An antibody Fv against a Rhodobacterales nickel uptake protein

Our starting design is an antibody Fv that sits across a few strands and a neighbouring loop of its target, the nickel uptake substrate-specific transmembrane region from Rhodobacterales, or possibly one domain of it. All structures and binding effects here are computed, not measured, and may be mistaken.

The target: MTRAGFLSGLALAIAVAASPAAAHRLNVFAFVEDGQVVVEAKFSTGRLPVAGEVRVYDAAGEQIQTLDLGETGTMMFPLDPSYATGLTIEVEASEGHEDYWILSPDDIAKGAAE

The starting design: VH: QVQLVQSGAEVKKPGSSVKVSCKASGGTFGRGLVSWVRQAPGQGLEWMGWIDPSKGQKNYAQKFQGRVIITADESSNTAYMELNSLKSEDTAVYYCAKEDLSYSDISYPPARQGFDIWGQGTMVTVSS VL: DIVLTQTPLSLPVSLGDQASISCRSSQSLLSSNGNNYLHWYLQKPGQSPKLLIYKTSNRASGVPDRFSGSGSGTDFTLKISRVEAEDLGVYFCSQDYVVPVYTFGAGTKLELK

The predicted pose of the binder on its target:
Amino acid sequence: MTRAGFLSGLALAIAVAASPAAAHRLNVFAFVEDGQVVVEAKFSTGRLPVAGEVRVYDAAGEQIQTLDLGETGTMMFPLDPSYATGLTIEVEASEGHEDYWILSPDDIAKGAAE
Amino acid sequence: QVQLVQSGAEVKKPGSSVKVSCKASGGTFGRGLVSWVRQAPGQGLEWMGWIDPSKGQKNYAQKFQGRVIITADESSNTAYMELNSLKSEDTAVYYCAKEDLSYSDISYPPARQGFDIWGQGTMVTVSS
Amino acid sequence: DIVLTQTPLSLPVSLGDQASISCRSSQSLLSSNGNNYLHWYLQKPGQSPKLLIYKTSNRASGVPDRFSGSGSGTDFTLKISRVEAEDLGVYFCSQDYVVPVYTFGAGTKLELK
Repeated sequence: MTRAGFLSGLALAIAVAASPAAAHRLNVFAFVEDGQVVVEAKFSTGRLPVAGEVRVYDAAGEQIQTLDLGETGTMMFPLDPSYATGLTIEVEASEGHEDYWILSPDDIAKGAAE
Repeated sequence: QVQLVQSGAEVKKPGSSVKVSCKASGGTFGRGLVSWVRQAPGQGLEWMGWIDPSKGQKNYAQKFQGRVIITADESSNTAYMELNSLKSEDTAVYYCAKEDLSYSDISYPPARQGFDIWGQGTMVTVSS
Repeated sequence: DIVLTQTPLSLPVSLGDQASISCRSSQSLLSSNGNNYLHWYLQKPGQSPKLLIYKTSNRASGVPDRFSGSGSGTDFTLKISRVEAEDLGVYFCSQDYVVPVYTFGAGTKLELK
């Protein structure tokens, strides 16, 4: 049994210190293009989330939609005139990580014109 | 509770620029937006813009669009407000202020609970 | 932009008086969730503003019971039941109803007669 040297070599404290908060974050970006609100989500590692929820909040902070993120880390939904005052997009990946993006009235107006 | 500590008073000539810093001390900015608000002598409060320090997202009040640049350095927990093409009317105390999301049911900005935390203010005097 | 109009601009009082300050919004600040996104601040001479009341009627941490806020839609009131010396200063209302734009009232100076 040669496991005594293994305990010091495994250094469990090193692996735990580095991994959860800093190395594995969800990054969300959103924009308006061609009459669609486009939502993109990617982990800081470069991996794409394969499941999750997109929650859309209006200018007053009310949740107005709950949508499926899908399997490719990108989804879109139609722009509506009621969104002109601003949106907040929240994404929660099924792995438990979440992030948000704020679309200002100006962001929406620029993308709606294009 | 985090504190916002601002850079010292400045005296500037018309046509120049000023850059005021706002450092989070005793913690980090967190997710809350950081706003810049100014107050001319004897006048009210005027919101200039906000930044989300974790993302670099920003929004400016229309009055200051084209003259103000708000930035943040997340690694140093510091936000900055730069105002260009200074005029005597820009003489004011400049504050940074932020929301504290720890009281909000929503974990994302804006919390819509007002500005809980204010810096001490930075006097900027613009004179010839 | 949403305009907030405060009245009066100056409010002379004696210590122990009741005081009432009005803030009127050019647009309703009432959300469909039942909240009115109108806040009150006190700024004492030489100090930064301090949040007193958020969402119309909720006292911020450490704010005494003599402060109360009320109103809905476009009309809001801050009341001080018994003015103390530490209450003197300038009171501002603010709104953050529209994402992401903030505005302030012009202020009401509470001062001794």

H: and L: mark the binder's heavy and light chains, each numbered sequentially, and residues without a prefix are the target's.

CDR-H2 lies along the strand from Asp99 to Ile102, with H:Lys55 forming a salt bridge to Asp99. CDR-H3 covers Glu90 and Tyr100 and reaches the loop at Ala59 and Ala60. The light chain meets that same loop, CDR-L3 at the alanines and CDR-L1 at Glu62. This design is our first baseline.

Our first trial pairs H:Y108P with L:V98L. H:Tyr108 hydrogen-bonds to Glu90 and rests against Glu98 and Tyr100, while L:Val98 only grazes Thr85. Checked in silico, the pair looks like an upgrade, and it becomes the baseline. H:Pro108 nestles among Tyr57, Thr88, Glu90 and Tyr100, and L:Leu98 reaches Ala59 and Ala60. Elsewhere, H:Glu74 gains a salt bridge to Arg25, and H:Lys55 stops packing on Tyr100. Better nonpolar fit may explain the gain, though we can't credit either mutation alone.

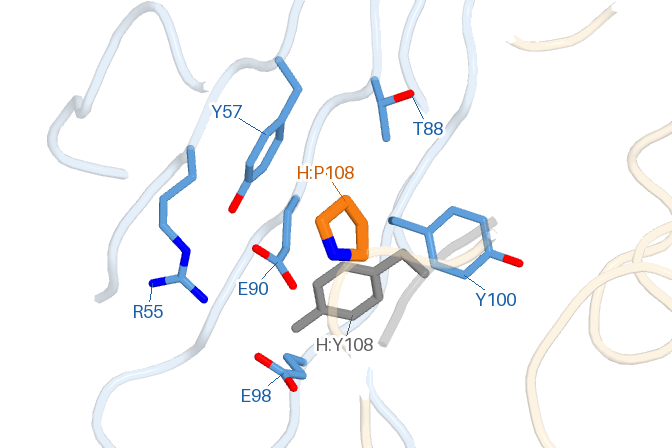
H:Y108P near Tyr57, Thr88, Glu90 and Tyr100, with the old side chain gray, the new one orange and the target's residues blue. Only one of the repeated predictions is pictured each time, with dashes for its possible hydrogen bonds; the description keeps to bonds found in a majority of the models.

Next come H:S54G and H:D105Y. H:Ser54 brushes Arg25, and H:Asp105 has no lasting contact. If the binder undergoes both, the complex is predicted to form about as readily, so the baseline stays. The glycine still brushes Arg25, and the tyrosine only skims Glu98. Both positions seem peripheral.

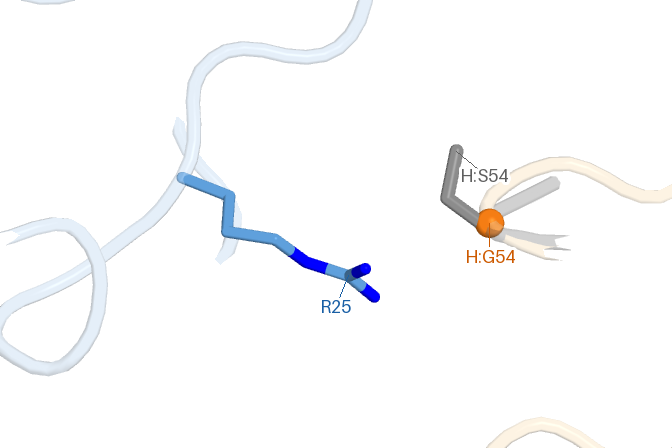
H:S54G near Arg25, with the old binder laid onto the new pose.

Now take H:G32W with H:K55P. H:Gly32 hardly meets Tyr100, whereas H:Lys55 pairs with Asp99, bonds to the Tyr100 backbone and leans on Trp101. Should the binder carry these, its predicted affinity falls, and we leave them behind. The tryptophan finds no stable partner, and the proline keeps only Trp101. The pose shifts, H:Arg31 takes over the lysine's polar contacts, and H:Asp52 and H:Arg112 lose their hydrogen bonds. Losing the lysine's charge and reach is a plausible cause.

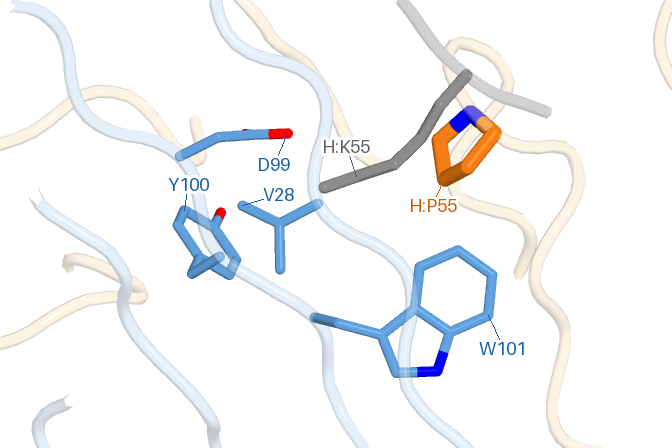
H:K55P beside Val28, Asp99, Tyr100 and Trp101.

We turn to H:P109W and H:R112W in CDR-H3. H:Pro109 rests on Tyr100, and H:Arg112 bonds to the Ala59 backbone while lying against Ala60. Following these mutations, the modelled complex is much less stable, and the baseline stands. No reliable pose emerges, so we can't read new contacts. The bulky rings may crowd the loop, and tryptophan is a poor substitute for arginine's flexible hydrogen-bonding arm.

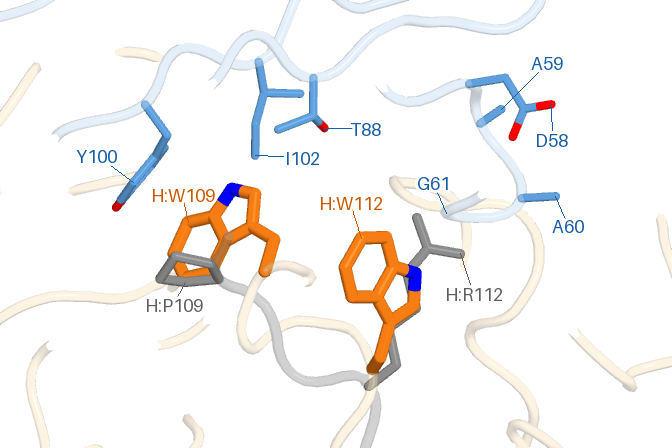
H:R112W and H:P109W, with Ala59, Ala60, Thr88 and Tyr100.

On the light chain, we try L:S32G with L:Y97W. L:Ser32 hydrogen-bonds to Glu62 in the baseline, and L:Tyr97 sits against Ala60. With these, the binder is predicted to bind far less tightly, and neither is kept. Its placement becomes uncertain. The missing hydroxyl, the larger ring or both could be responsible.

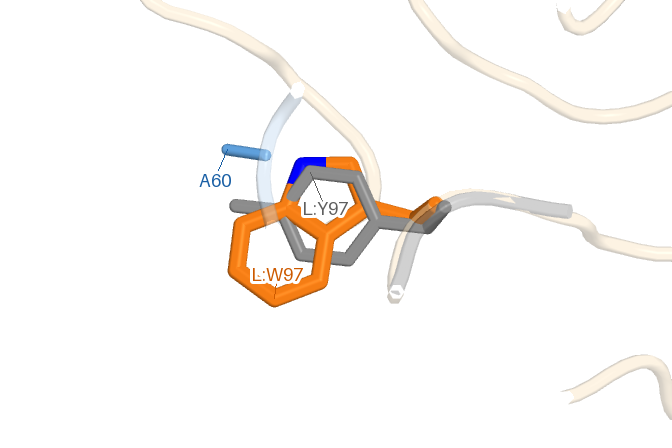
L:Y97W beside Ala60.

The next trial combines H:R112I and L:N33D. The arginine holds Ala59 and Ala60, while L:Asn33 sits at the fringe of Glu62. Computationally, this looks like a major downgrade, and we discard it. No convincing pose is found. Isoleucine's side chain cannot donate a hydrogen bond, and aspartate would bring a negative charge toward Glu62, so either could hurt.

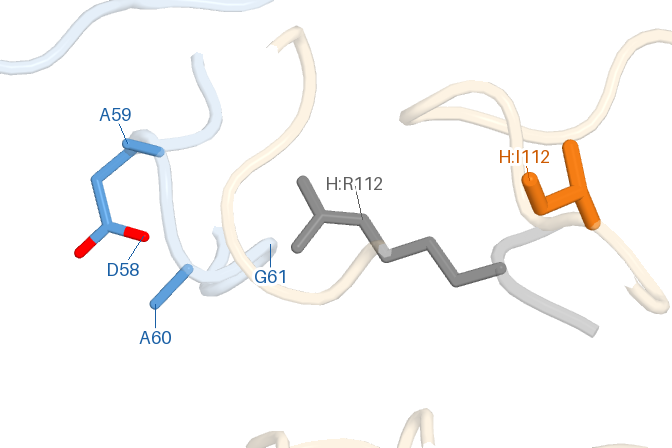
H:R112I beside the loop from Asp58 to Gly61.

In CDR-H2, consider H:W50I and H:Q57V. H:Trp50 covers Ile102, and H:Gln57 lies on Trp101 and bonds to the Ile102 backbone. If the binder takes both, the complex is expected to form less readily, so the baseline holds. The pose is too uncertain to interpret, but these shorter side chains would presumably give up a broad packing surface and a hydrogen bond.

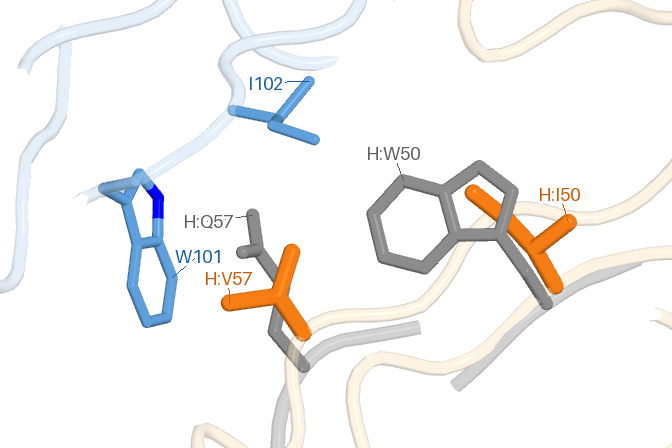
H:Q57V and H:W50I near Trp101 and Ile102, with the variant laid onto the earlier design's pose.

Here is a single mutation, H:R112F, at the arginine that contacts Ala59 and Ala60. Should the binder carry it, its computed affinity drops sharply, and we keep the arginine. Again there is no dependable pose, and this time one mutation accounts for it. Tryptophan, isoleucine and phenylalanine all appear in weaker designs, which suggests that hydrophobic bulk cannot replace arginine's charge and its bond to the backbone.

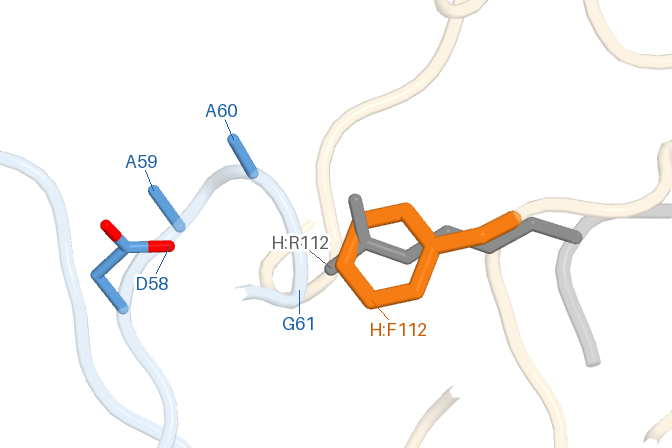
H:R112F beside the loop from Asp58 to Gly61.

Now L:S32G returns, alongside L:L98P. The serine bonds to Glu62, and the leucine covers Ala59 and Ala60. Following this pair, the complex is predicted to be far less stable, and we set it aside. The binder finds no settled position. Proline could shorten the reach to the alanines or distort CDR-L3. L:S32G has now appeared twice with large losses, but never alone, so it remains only a suspect.

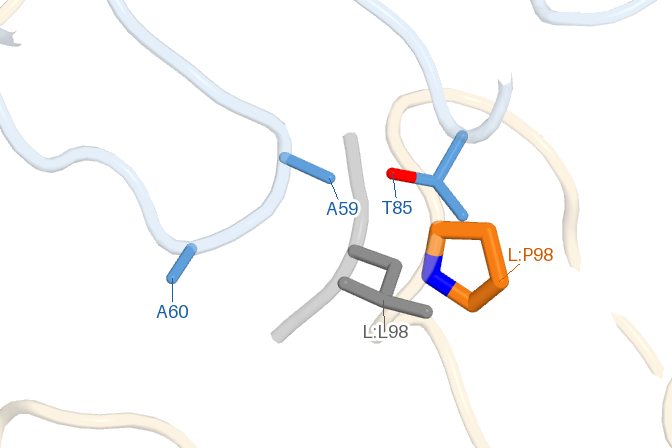
L:L98P near Ala59, Ala60 and Thr85.

Next is H:D52Y, where the aspartate hydrogen-bonds to Tyr100. With this mutation, the modelled binder appears to bind much more tightly, and it becomes the baseline. H:Tyr52 hydrogen-bonds to Asp99 and packs against both Asp99 and Tyr100. Nearby, H:Arg31 gains a salt bridge to Glu98 and a backbone hydrogen bond to Tyr100. The likely lesson is that this acidic, aromatic strand prefers a neutral ring with a hydroxyl to another negative charge.

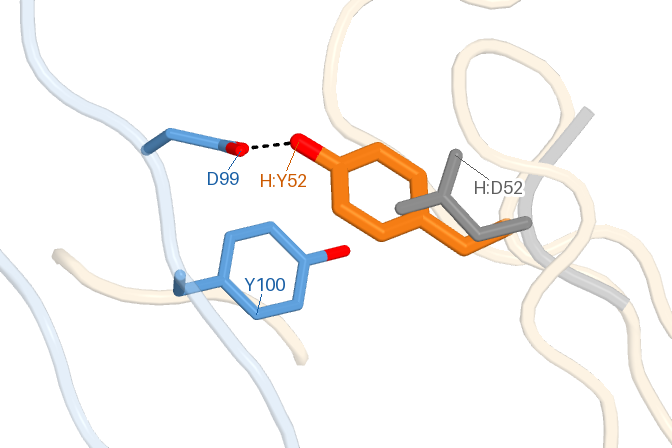
H:D52Y beside Asp99 and Tyr100.

We move to L:Y37M and L:V99I. L:Tyr37 grazes Ala60, while L:Val99 now touches Ile102 and shares a backbone-to-backbone hydrogen bond with Ala59. Checked in silico, this looks like a wash, and the baseline is unchanged. Methionine makes no lasting contact, and isoleucine keeps the backbone bond but not the Ile102 contact. Neither side chain seems to contribute much.

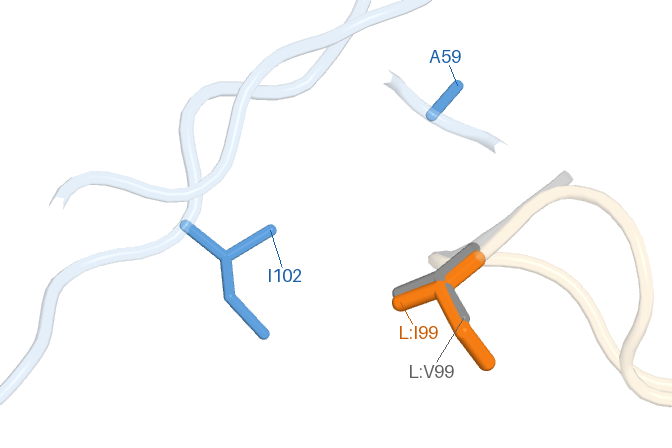
L:V99I near Ala59 and Ile102.

Then comes H:S107L with L:Y97W. H:Ser107 hydrogen-bonds to Glu90 and, through its backbone, to Tyr57, and L:Tyr97 rests on Ala60. If the binder undergoes these, the complex is predicted to form far less readily, so we drop them. The leucine loses hold of the target, while the tryptophan still meets Ala60. That points toward the lost serine bonds, although L:Y97W was also part of an earlier large loss and cannot be cleared.

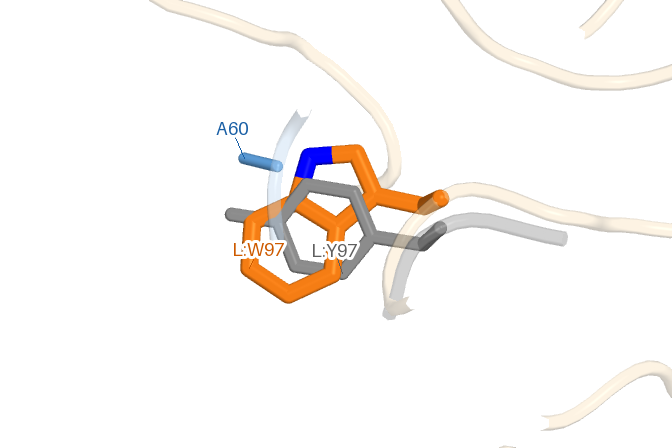
L:Y97W against Ala60.

Now we try H:P108Y, which restores the original tyrosine, with L:L98D. The proline sits among Tyr57, Thr88, Glu90 and Tyr100, and the leucine on the alanines. Should the binder carry both, its expected affinity falls steeply, and the baseline stays. The tyrosine only skims Tyr57 and Glu90, and the aspartate scarcely reaches Ala59. The pose shifts, pulling H:Pro109 off Tyr100 and breaking the L:Val99 backbone bond. A larger ring may fit poorly here, and a charge is an unlikely match for alanine methyl groups.

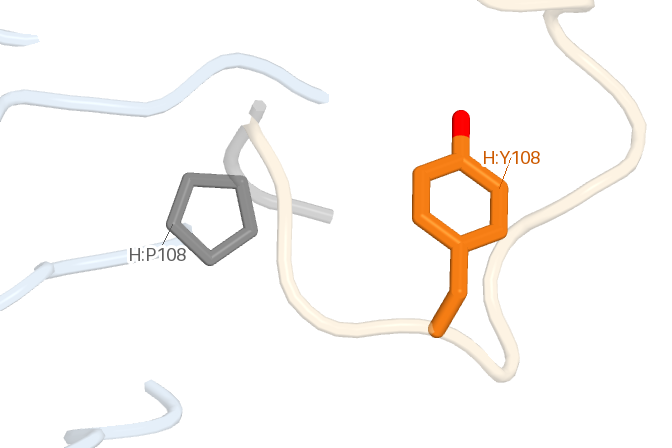
H:P108Y, with the old binder laid onto the new pose and no target residue close enough to draw.

Consider H:K58T with L:N33G. H:Lys58 has no persistent contact, and L:Asn33 hardly touches Glu62. Following these mutations, the computed complex is more stable, and this becomes the baseline. H:Thr58 is also out of contact, but L:Gly33 hydrogen-bonds to Glu62 through its backbone. H:Arg31 no longer packs on Glu98, nor L:Val99 on Ile102. Glycine may let the loop turn toward Glu62 without the charge that aspartate brought, though an indirect effect of the threonine remains possible.

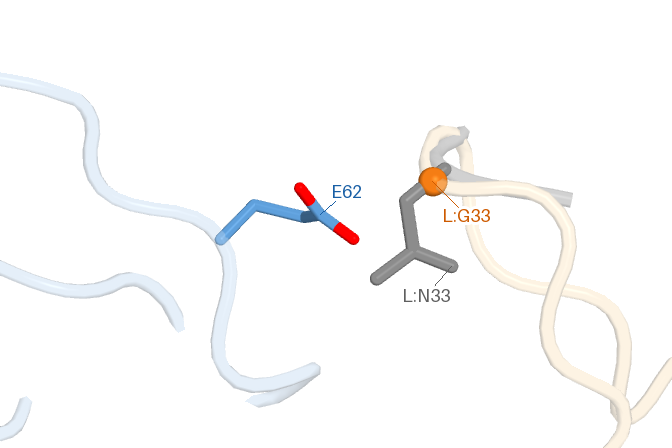
L:N33G beside Glu62.

We next test H:P108N with L:L98N, replacing the proline on the patch around Tyr57 and Tyr100 and the leucine on the alanines. With these, the binder is predicted to bind far less tightly, and neither goes forward. H:Asn108 makes only a backbone hydrogen bond to Tyr57, and L:Asn98 just brushes the alanines. H:Pro109 picks up Tyr57, apparently without compensating. Once more, the loss tracks with lost packing at this pair of positions.

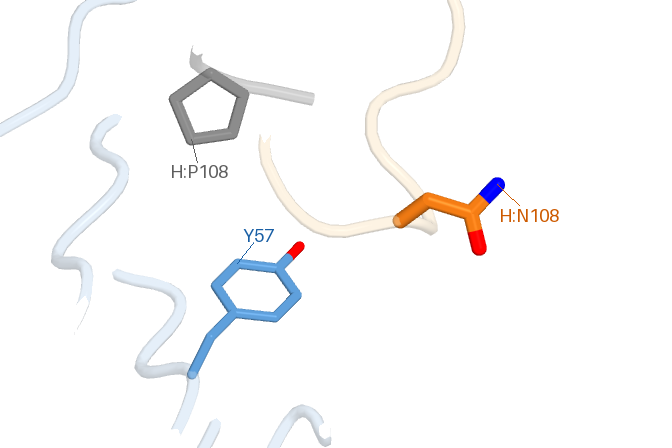
H:P108N near Tyr57, with the old binder laid onto the new pose.

Now take H:Y52N with H:P109W. H:Tyr52 bonds to Asp99, and both it and H:Pro109 rest on Tyr100. In the calculations, this looks like a large downgrade, so the baseline remains. Asparagine hydrogen-bonds to Tyr100, as the original aspartate did, but lacks the ring's packing. The tryptophan meets Thr88 and Tyr100, while H:Pro108 loses Glu90, and new hydrogen bonds from H:Ser107 and H:Arg112 don't rescue the design. Neutrality alone may not suffice at H:52, though the tryptophan could share the blame.

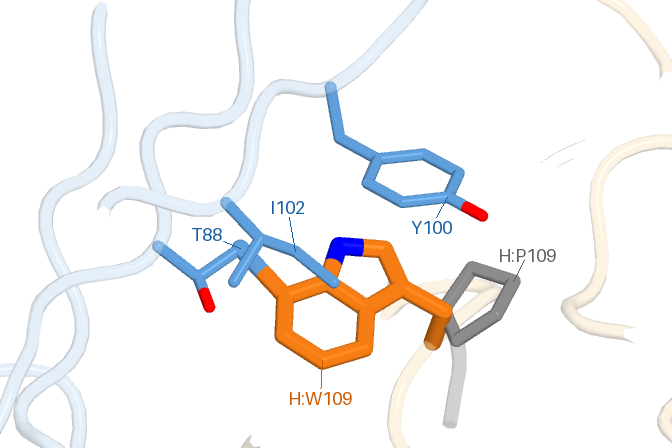
H:P109W among Thr88, Tyr100 and Ile102.

The best design overall carries H:D52Y, H:K58T, H:Y108P, L:N33G and L:V98L. It is predicted to bind far better than the start, with a confidently modelled interface.

The final design: VH: QVQLVQSGAEVKKPGSSVKVSCKASGGTFGRGLVSWVRQAPGQGLEWMGWIYPSKGQTNYAQKFQGRVIITADESSNTAYMELNSLKSEDTAVYYCAKEDLSYSDISPPPARQGFDIWGQGTMVTVSS VL: DIVLTQTPLSLPVSLGDQASISCRSSQSLLSSGGNNYLHWYLQKPGQSPKLLIYKTSNRASGVPDRFSGSGSGTDFTLKISRVEAEDLGVYFCSQDYLVPVYTFGAGTKLELK

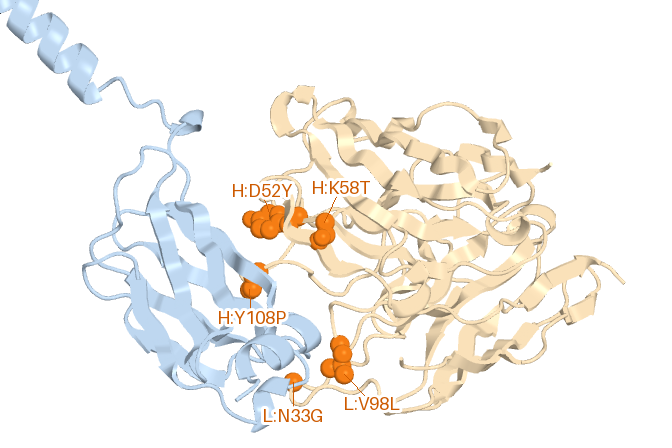
The whole final complex, with the target pale blue, the binder pale orange and the side chains that differ from the start as orange spheres.

So what does this target want? Along the strand from Asp99 to Ile102, the predictions favor tyrosine at H:52, the clearest single gain. They also favor keeping lysine at H:55 for Asp99, glutamine at H:57 for Trp101 and the Ile102 backbone, and tryptophan at H:50 over Ile102. Around Tyr57, Thr88, Glu90 and Tyr100, they favor compact prolines at H:108 and H:109, with a small hydrogen-bonding serine at H:107.

At the loop from Ala59 to Glu62, the predictions favor arginine at H:112, leucine at L:98 and tyrosine at L:97 for the alanines, with serines and a glycine in CDR-L1 facing Glu62. They argue against hydrophobic replacements for that arginine, polar residues at L:98, added bulk at H:107 to H:109, and acidic side chains facing the target's own. Most of these preferences come from paired mutations, so the evidence is firmest for H:Tyr52 and H:Arg112.